The binder, a 69-residue minibinder with two helices, covered a helical surface of a bacterial YCII-related domain-containing protein, where charged and polar side chains lay among nonpolar ones. All structures and binding outcomes here were computational estimates, and none was measured.

Target sequence: MFVLILKYVASIEKIDELIPAHRQFLDKYYLRNKFICSGAQVPRTGGIILCNANDKEEVKQIIAEDPFYIFKVAKYDILEFIPSKYAPDFESFI

Starting binder: SASEIAELRRRISLITRMIIAELRRLRRVRRSGRPGREERIRQIEARIEELDEELPMLYEMLKEAQENN

Predicted structure:
Amino acid sequence: MFVLILKYVASIEKIDELIPAHRQFLDKYYLRNKFICSGAQVPRTGGIILCNANDKEEVKQIIAEDPFYIFKVAKYDILEFIPSKYAPDFESFI
Amino acid sequence: SASEIAELRRRISLITRMIIAELRRLRRVRRSGRPGREERIRQIEARIEELDEELPMLYEMLKEAQENN
């Protein structure tokens, strides 16, 4: 399972221009059952995506489709972890 | 140009919305339990792949148009 940490490296104005395209990208991968949850960081320095792709190579391929990545307004950190303990209702995402 | 950037964004948004619509249809067909749904699933997946293949070139064109503008 993967935690994707987005760090904004452009102005909030440039980020906001791309948000509609970024949200379409998110919808695609929610519908493909790859994204579980996502949101803005507090404070708004970036975003976080909880992702259950098959492996890190698939995660990199998914990231390559994000307008924020394509237009270099955000950088991704990929953290992989093993979900060894979780709330019972979370099992369907593993 | 600004008009070229706007047209490329419109084209990308249209194709992406078509993919999202097909993915929603795919989810409904998978959940239906109807006999023969495997062939419909394959046809929907093939359409999604065709649409996905159009996007990389459009994003590259948009990136180039923005760098030159």
């Amino acid at each position: 399972m993967f935690v994707l940490i987005l760090k904004y490296v452009a102005s909030i104005e440039k980020i906001d221009e791309l948000i509609p395209a970024h949200r379409q990208f998110l919808d695609k991968y929610y519908l493909r059952n790859k994204f579980i949850c996502s949101g803005a960081q507090v404070p708004r320095t970036g975003g976080i995506i909880l992702c259950n792709a098959n492996d890190k190579e698939e995660v990199k391929q998914i990231i390559a489709e994000d307008p924020f990545y394509i237009f270099k307004v955000a950088k991704y950190d990929i953290l992989e972890f093993i979900p060894s303990k979780y709330a019972p209702d979370f099992e369907s995402f593993i | 140009s600004a008009s070229e950037i706007a047209e490329l964004r419109r084209r990308i948004s249209l194709i992406t919305r078509m993919i999202i619509a097909e993915l929603r249809r795919l989810r409904r067909v998978r959940r239906s339990g109807r006999p023969g749904r495997e062939e419909r699933i394959r046809q929907i997946e093939a359409r999604i792949e065709e649409l996905d293949e159009e996007l990389p070139m459009l994003y590259e064109m948009l990136k180039e148009a923005q760098e030159n503008n």

At the outset, binder helix 1 lay against target Q24, D27, K28, L31 and R32, while helix 2 reached K28, R32, I70 and F71. Each trial was compared with the parent sequence, the best design up to that point.

## Trial 1: L62F/K63W

Both swaps fell in helix 2, where L62 grazed target F71 and K63 had no lasting partner. The variant ranked worse. It could not be placed reliably on the target, so no contacts explained the loss.

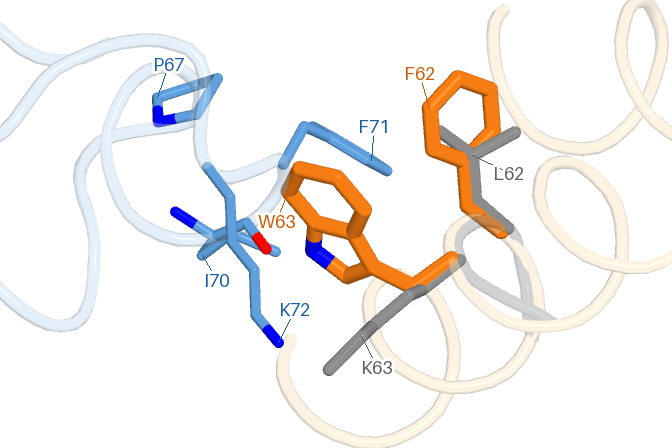
L62F/K63W is overlaid on the parent's pose near target I70 and F71, with old side chains gray, new ones orange and target residues blue. Only one of the repeated predictions is pictured each time, with dashes for its possible hydrogen bonds; the description keeps to bonds found in a majority of the models.

## Trial 2: R27N/Y59R

R27 in helix 1 brushed target L31, and Y59 in helix 2 packed against target I70. Predicted binding was greatly improved, and the variant became the parent sequence. N27 remained peripheral. R59 kept the I70 contact and formed a salt bridge with target E65, which may have outweighed its closeness to the positive K28, although neither swap was tested alone.

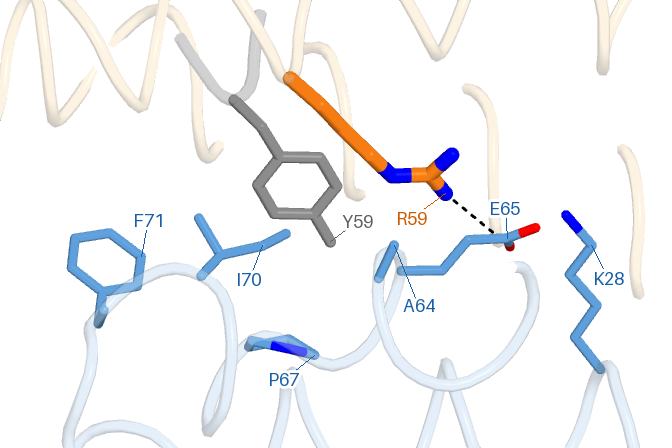
Y59R is shown with target K28, E65 and I70.

## Trial 3: R9F/D52E

R9 in helix 1 rested on target F71, while D52 in helix 2 formed salt bridges with target K28 and R32. This pair ranked higher and was carried forward. F9 packed against target A21, P67 and F71, a nonpolar patch that probably suited a ring better than a charge. E52 kept the salt bridges, though it approached the negative target E65. Elsewhere, binder R24 paired with target D27, and binder Q66 hydrogen-bonded to the backbone of target I70.

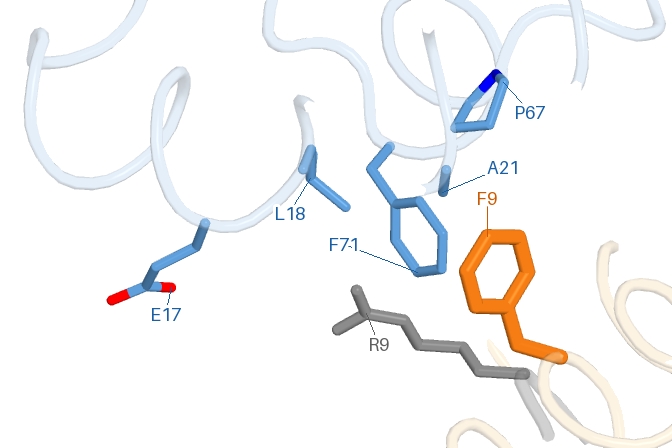
R9F is shown with target A21, P67 and F71.

## Trial 4: E52D/R59K

E52 paired with target K28 and R32, and R59 with target E65. The variant ranked far lower. Both swaps preserved charge, and the salt bridges survived in the model, so the contacts did not account for the drop.

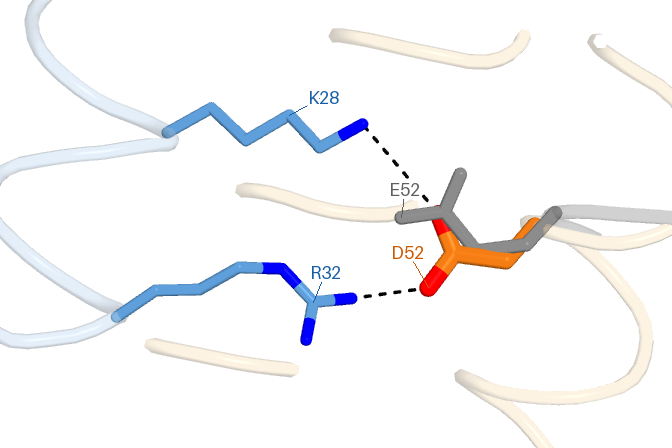
E52D is shown with target K28 and R32.

## Trial 5: S13H/L23Q

In helix 1, S13 made a backbone hydrogen bond with target Q24, and L23 packed against target L31 and R32. Predicted binding was sharply reduced. No dependable pose emerged. A polar glutamine may have covered L31 poorly, but the histidine could also have been responsible.

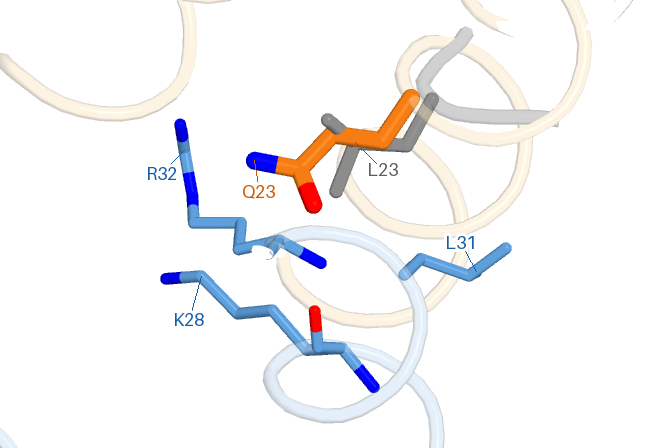
L23Q is overlaid on the parent's pose near target K28, L31 and R32.

## Trial 6: I5W/R59K

I5, near the start of helix 1, touched target F71, and R59 bridged to target E65. The variant underperformed badly in silico, and its position on the target was uncertain. R59K had now appeared in two steep declines, suggesting that lysine replaced arginine poorly, though the bulky tryptophan may have contributed here.

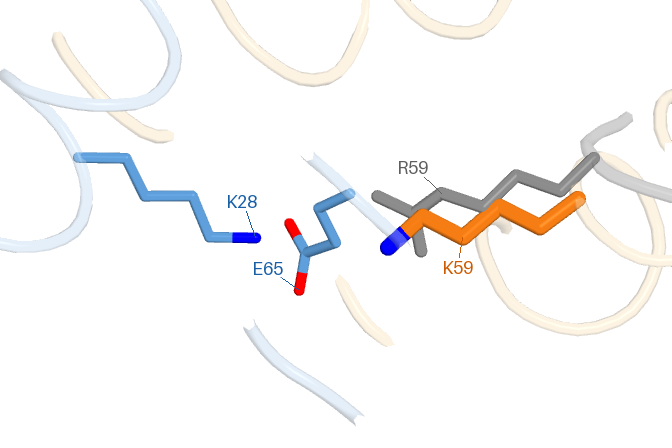
R59K is shown with target K28 and E65.

## Trial 7: I5Y/S13V

I5 lay against target F71, and S13 had its backbone hydrogen bond with target Q24. The result ranked far worse. Both contacts persisted, but helix 1 shifted its other interactions: F9 traded target P67 for L18, and binder R24 lost its salt bridge with target D27. Either the larger tyrosine or valine, which favors helices only weakly, might have unsettled the fit.

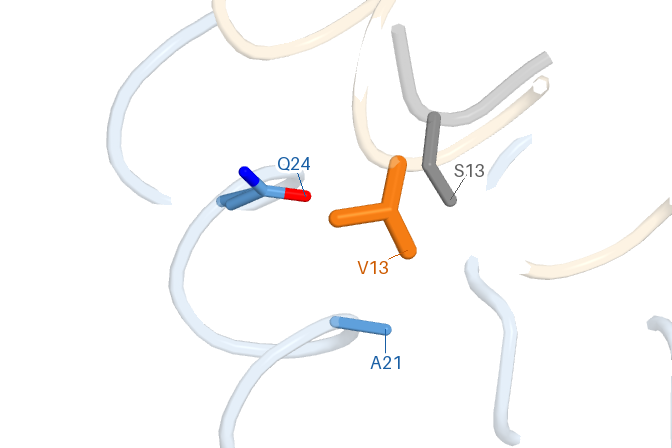
S13V is shown with target A21 and Q24.

## Trial 8: S13L/R59F

S13 offered only its backbone hydrogen bond with target Q24, while R59 paired with target E65 but sat near the like-charged K28. The variant outperformed the parent sequence in silico and replaced it. L13 kept the hydrogen bond and reached target A21, and F59 packed against target E65 and I70. Binder T16 also settled against target K28. Added nonpolar contact and relief of charge repulsion plausibly made up for the lost salt bridge, though the two swaps could not be separated.

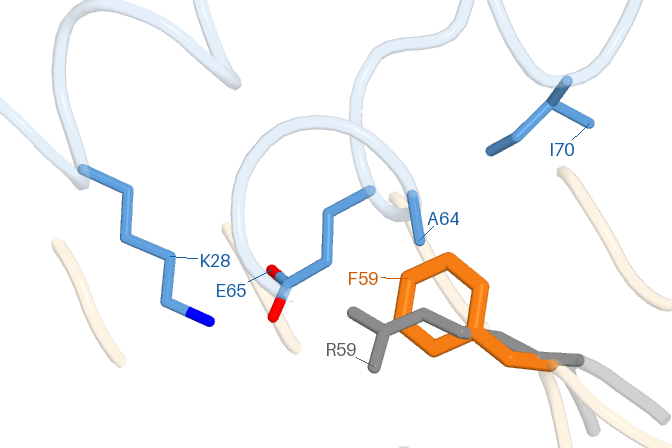
R59F is shown with target K28, E65 and I70.

## Trial 9: I20L/E52Q

I20, midway along helix 1, packed against target Q24, K28 and L31, and E52 paired with target K28 and R32. Predicted binding fell steeply, and the model gave no trustworthy arrangement. Glutamine lacked the charge needed for salt bridges, a likely cost, but leucine's different branching may also have mattered.

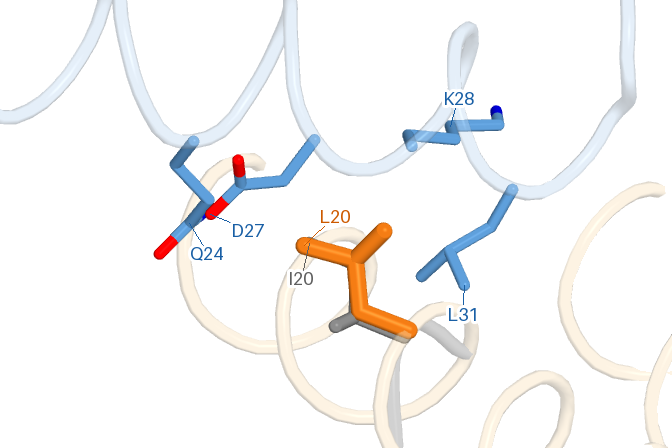
I20L is overlaid on the parent's pose near target Q24, K28 and L31.

## Trial 10: R17A/E52D

R17 in helix 1 leaned on target Q24, and E52 bridged target K28 and R32. Predicted binding was essentially unchanged, so the parent sequence stayed. A17 scarcely reached Q24, and the shorter D52 paired only with R32. Either acid apparently served in this background, which pointed tentatively to R59K as the problem in trial 4.

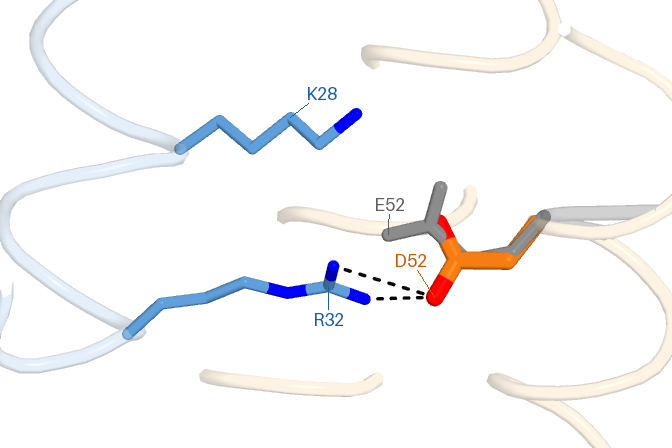
E52D is shown with target K28 and R32.

## Trial 11: R17A/Q43R

R17 contacted target Q24, whereas Q43 in helix 2 had no regular partner. The variant ranked about level with the parent sequence and was not kept. R43 likewise found no partner, and A17 again gave up most of the Q24 contact, suggesting that the arginine at 17 contributed little.

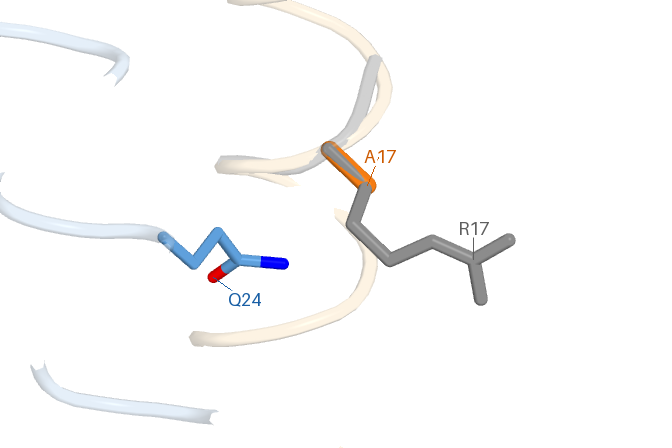
R17A is shown with target Q24.

## Trial 12: F59L/E60A

F59 packed against target E65 and I70, while its neighbor E60 made no consistent contact. The ranking hardly moved, and the parent sequence stood. L59 lost E65 but held I70, and A60 remained unengaged. An aromatic ring therefore seemed unnecessary for covering I70.

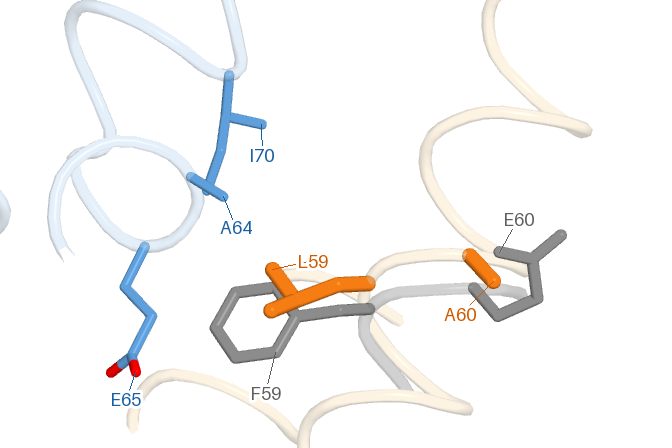
F59L/E60A is shown with target A64, E65 and I70.

## Trial 13: P56A/E60A

Neither P56 nor E60, both in helix 2, engaged the target steadily. Predicted binding stayed about the same, and the swaps were dropped. The alanines made no stable contacts, and binder L62 slipped away from target I70. Replacing a helical proline with alanine often stabilizes a helix, but no benefit appeared here.

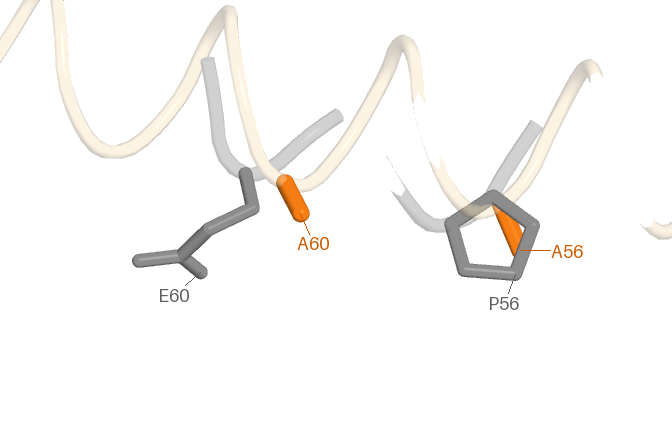
P56A/E60A is shown with no target residue close enough to draw.

## Trial 14: I19K/F59N

I19 in helix 1 lightly touched target K28, and F59 covered target E65 and I70. This variant ranked much lower. With no well-defined pose, the cause remained open: K19 may have repelled K28, and the short, polar N59 probably could not pack against I70 as the longer side chains had.

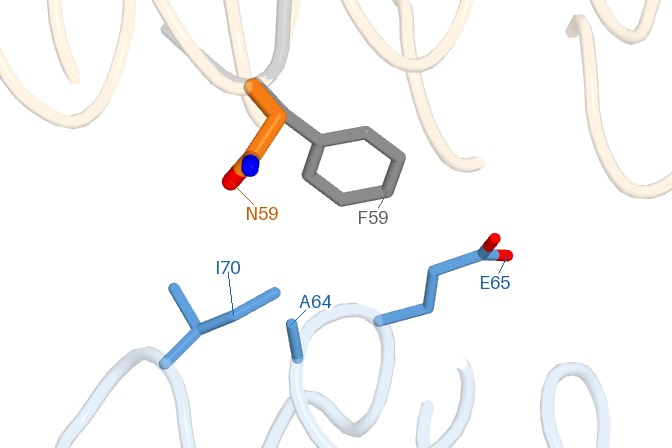
F59N is overlaid on the parent's pose near target A64, E65 and I70.

## Trial 15: F9P/L13A

F9 packed against target A21, P67 and F71, and L13 against A21. Predicted binding was greatly reduced. P9 only skimmed F71, A13 kept just the backbone hydrogen bond with target Q24, and binder I5 lost F71. The smaller residues probably left the nonpolar patch uncovered, and proline may also have distorted helix 1.

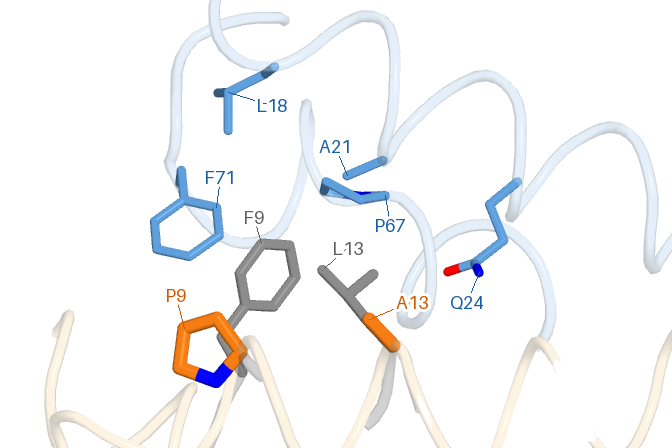
F9P/L13A is shown with target A21, Q24, P67 and F71.

## Trial 16: I5F/I48D

I5 packed against target F71, and I48 in helix 2 just reached target R32. The variant ranked worse. Yet F5 touched both target I70 and F71, and D48 formed a salt bridge with R32, so the new contacts did not explain the decline.

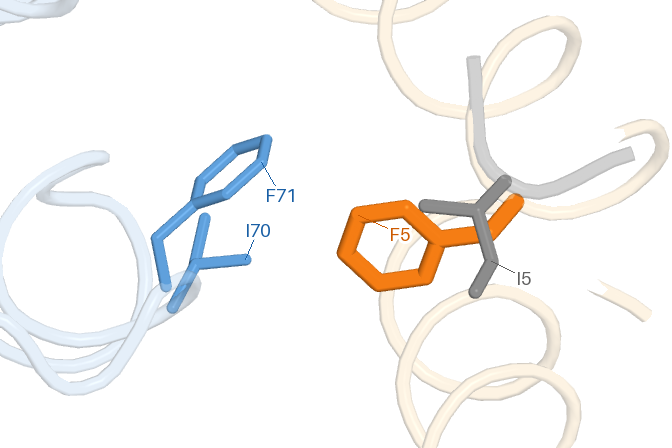
I5F is shown with target I70 and F71.

## The final design

The best design came from trial 8 and ranked far better than the start, with a confidently predicted interface. It carried R9F/S13L/R27N/D52E/Y59F, position 59 having passed through arginine.

Final binder: SASEIAELFRRILLITRMIIAELRRLNRVRRSGRPGREERIRQIEARIEELEEELPMLFEMLKEAQENN

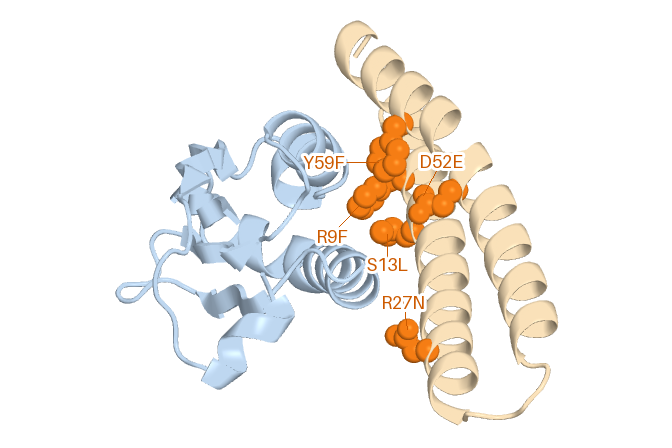
The final complex shows the target in pale blue, the binder in pale orange and the side chains changed from the start as orange spheres.

## What the predictions favored

Along helix 1, the predictions favored nonpolar side chains: I5, F9 and L13 over the patch formed by target A21, P67 and F71, and I20 and L23 around target L31. Binder R24 complemented target D27. In helix 2, they favored an acid at 52 facing target K28 and R32, and phenylalanine or leucine at 59 against target I70, which binder L62 and Q66 also contacted. Binder positions 17, 43, 56 and 60 tolerated the swaps tried.

Because swaps came in pairs, the warnings were less certain. The predictions argued against aromatic residues at 5, small residues at 9 and 13 together, lysine or asparagine at 59, and glutamine at 23 or 52. Even conservative swaps and added contacts sometimes accompanied weaker predicted binding.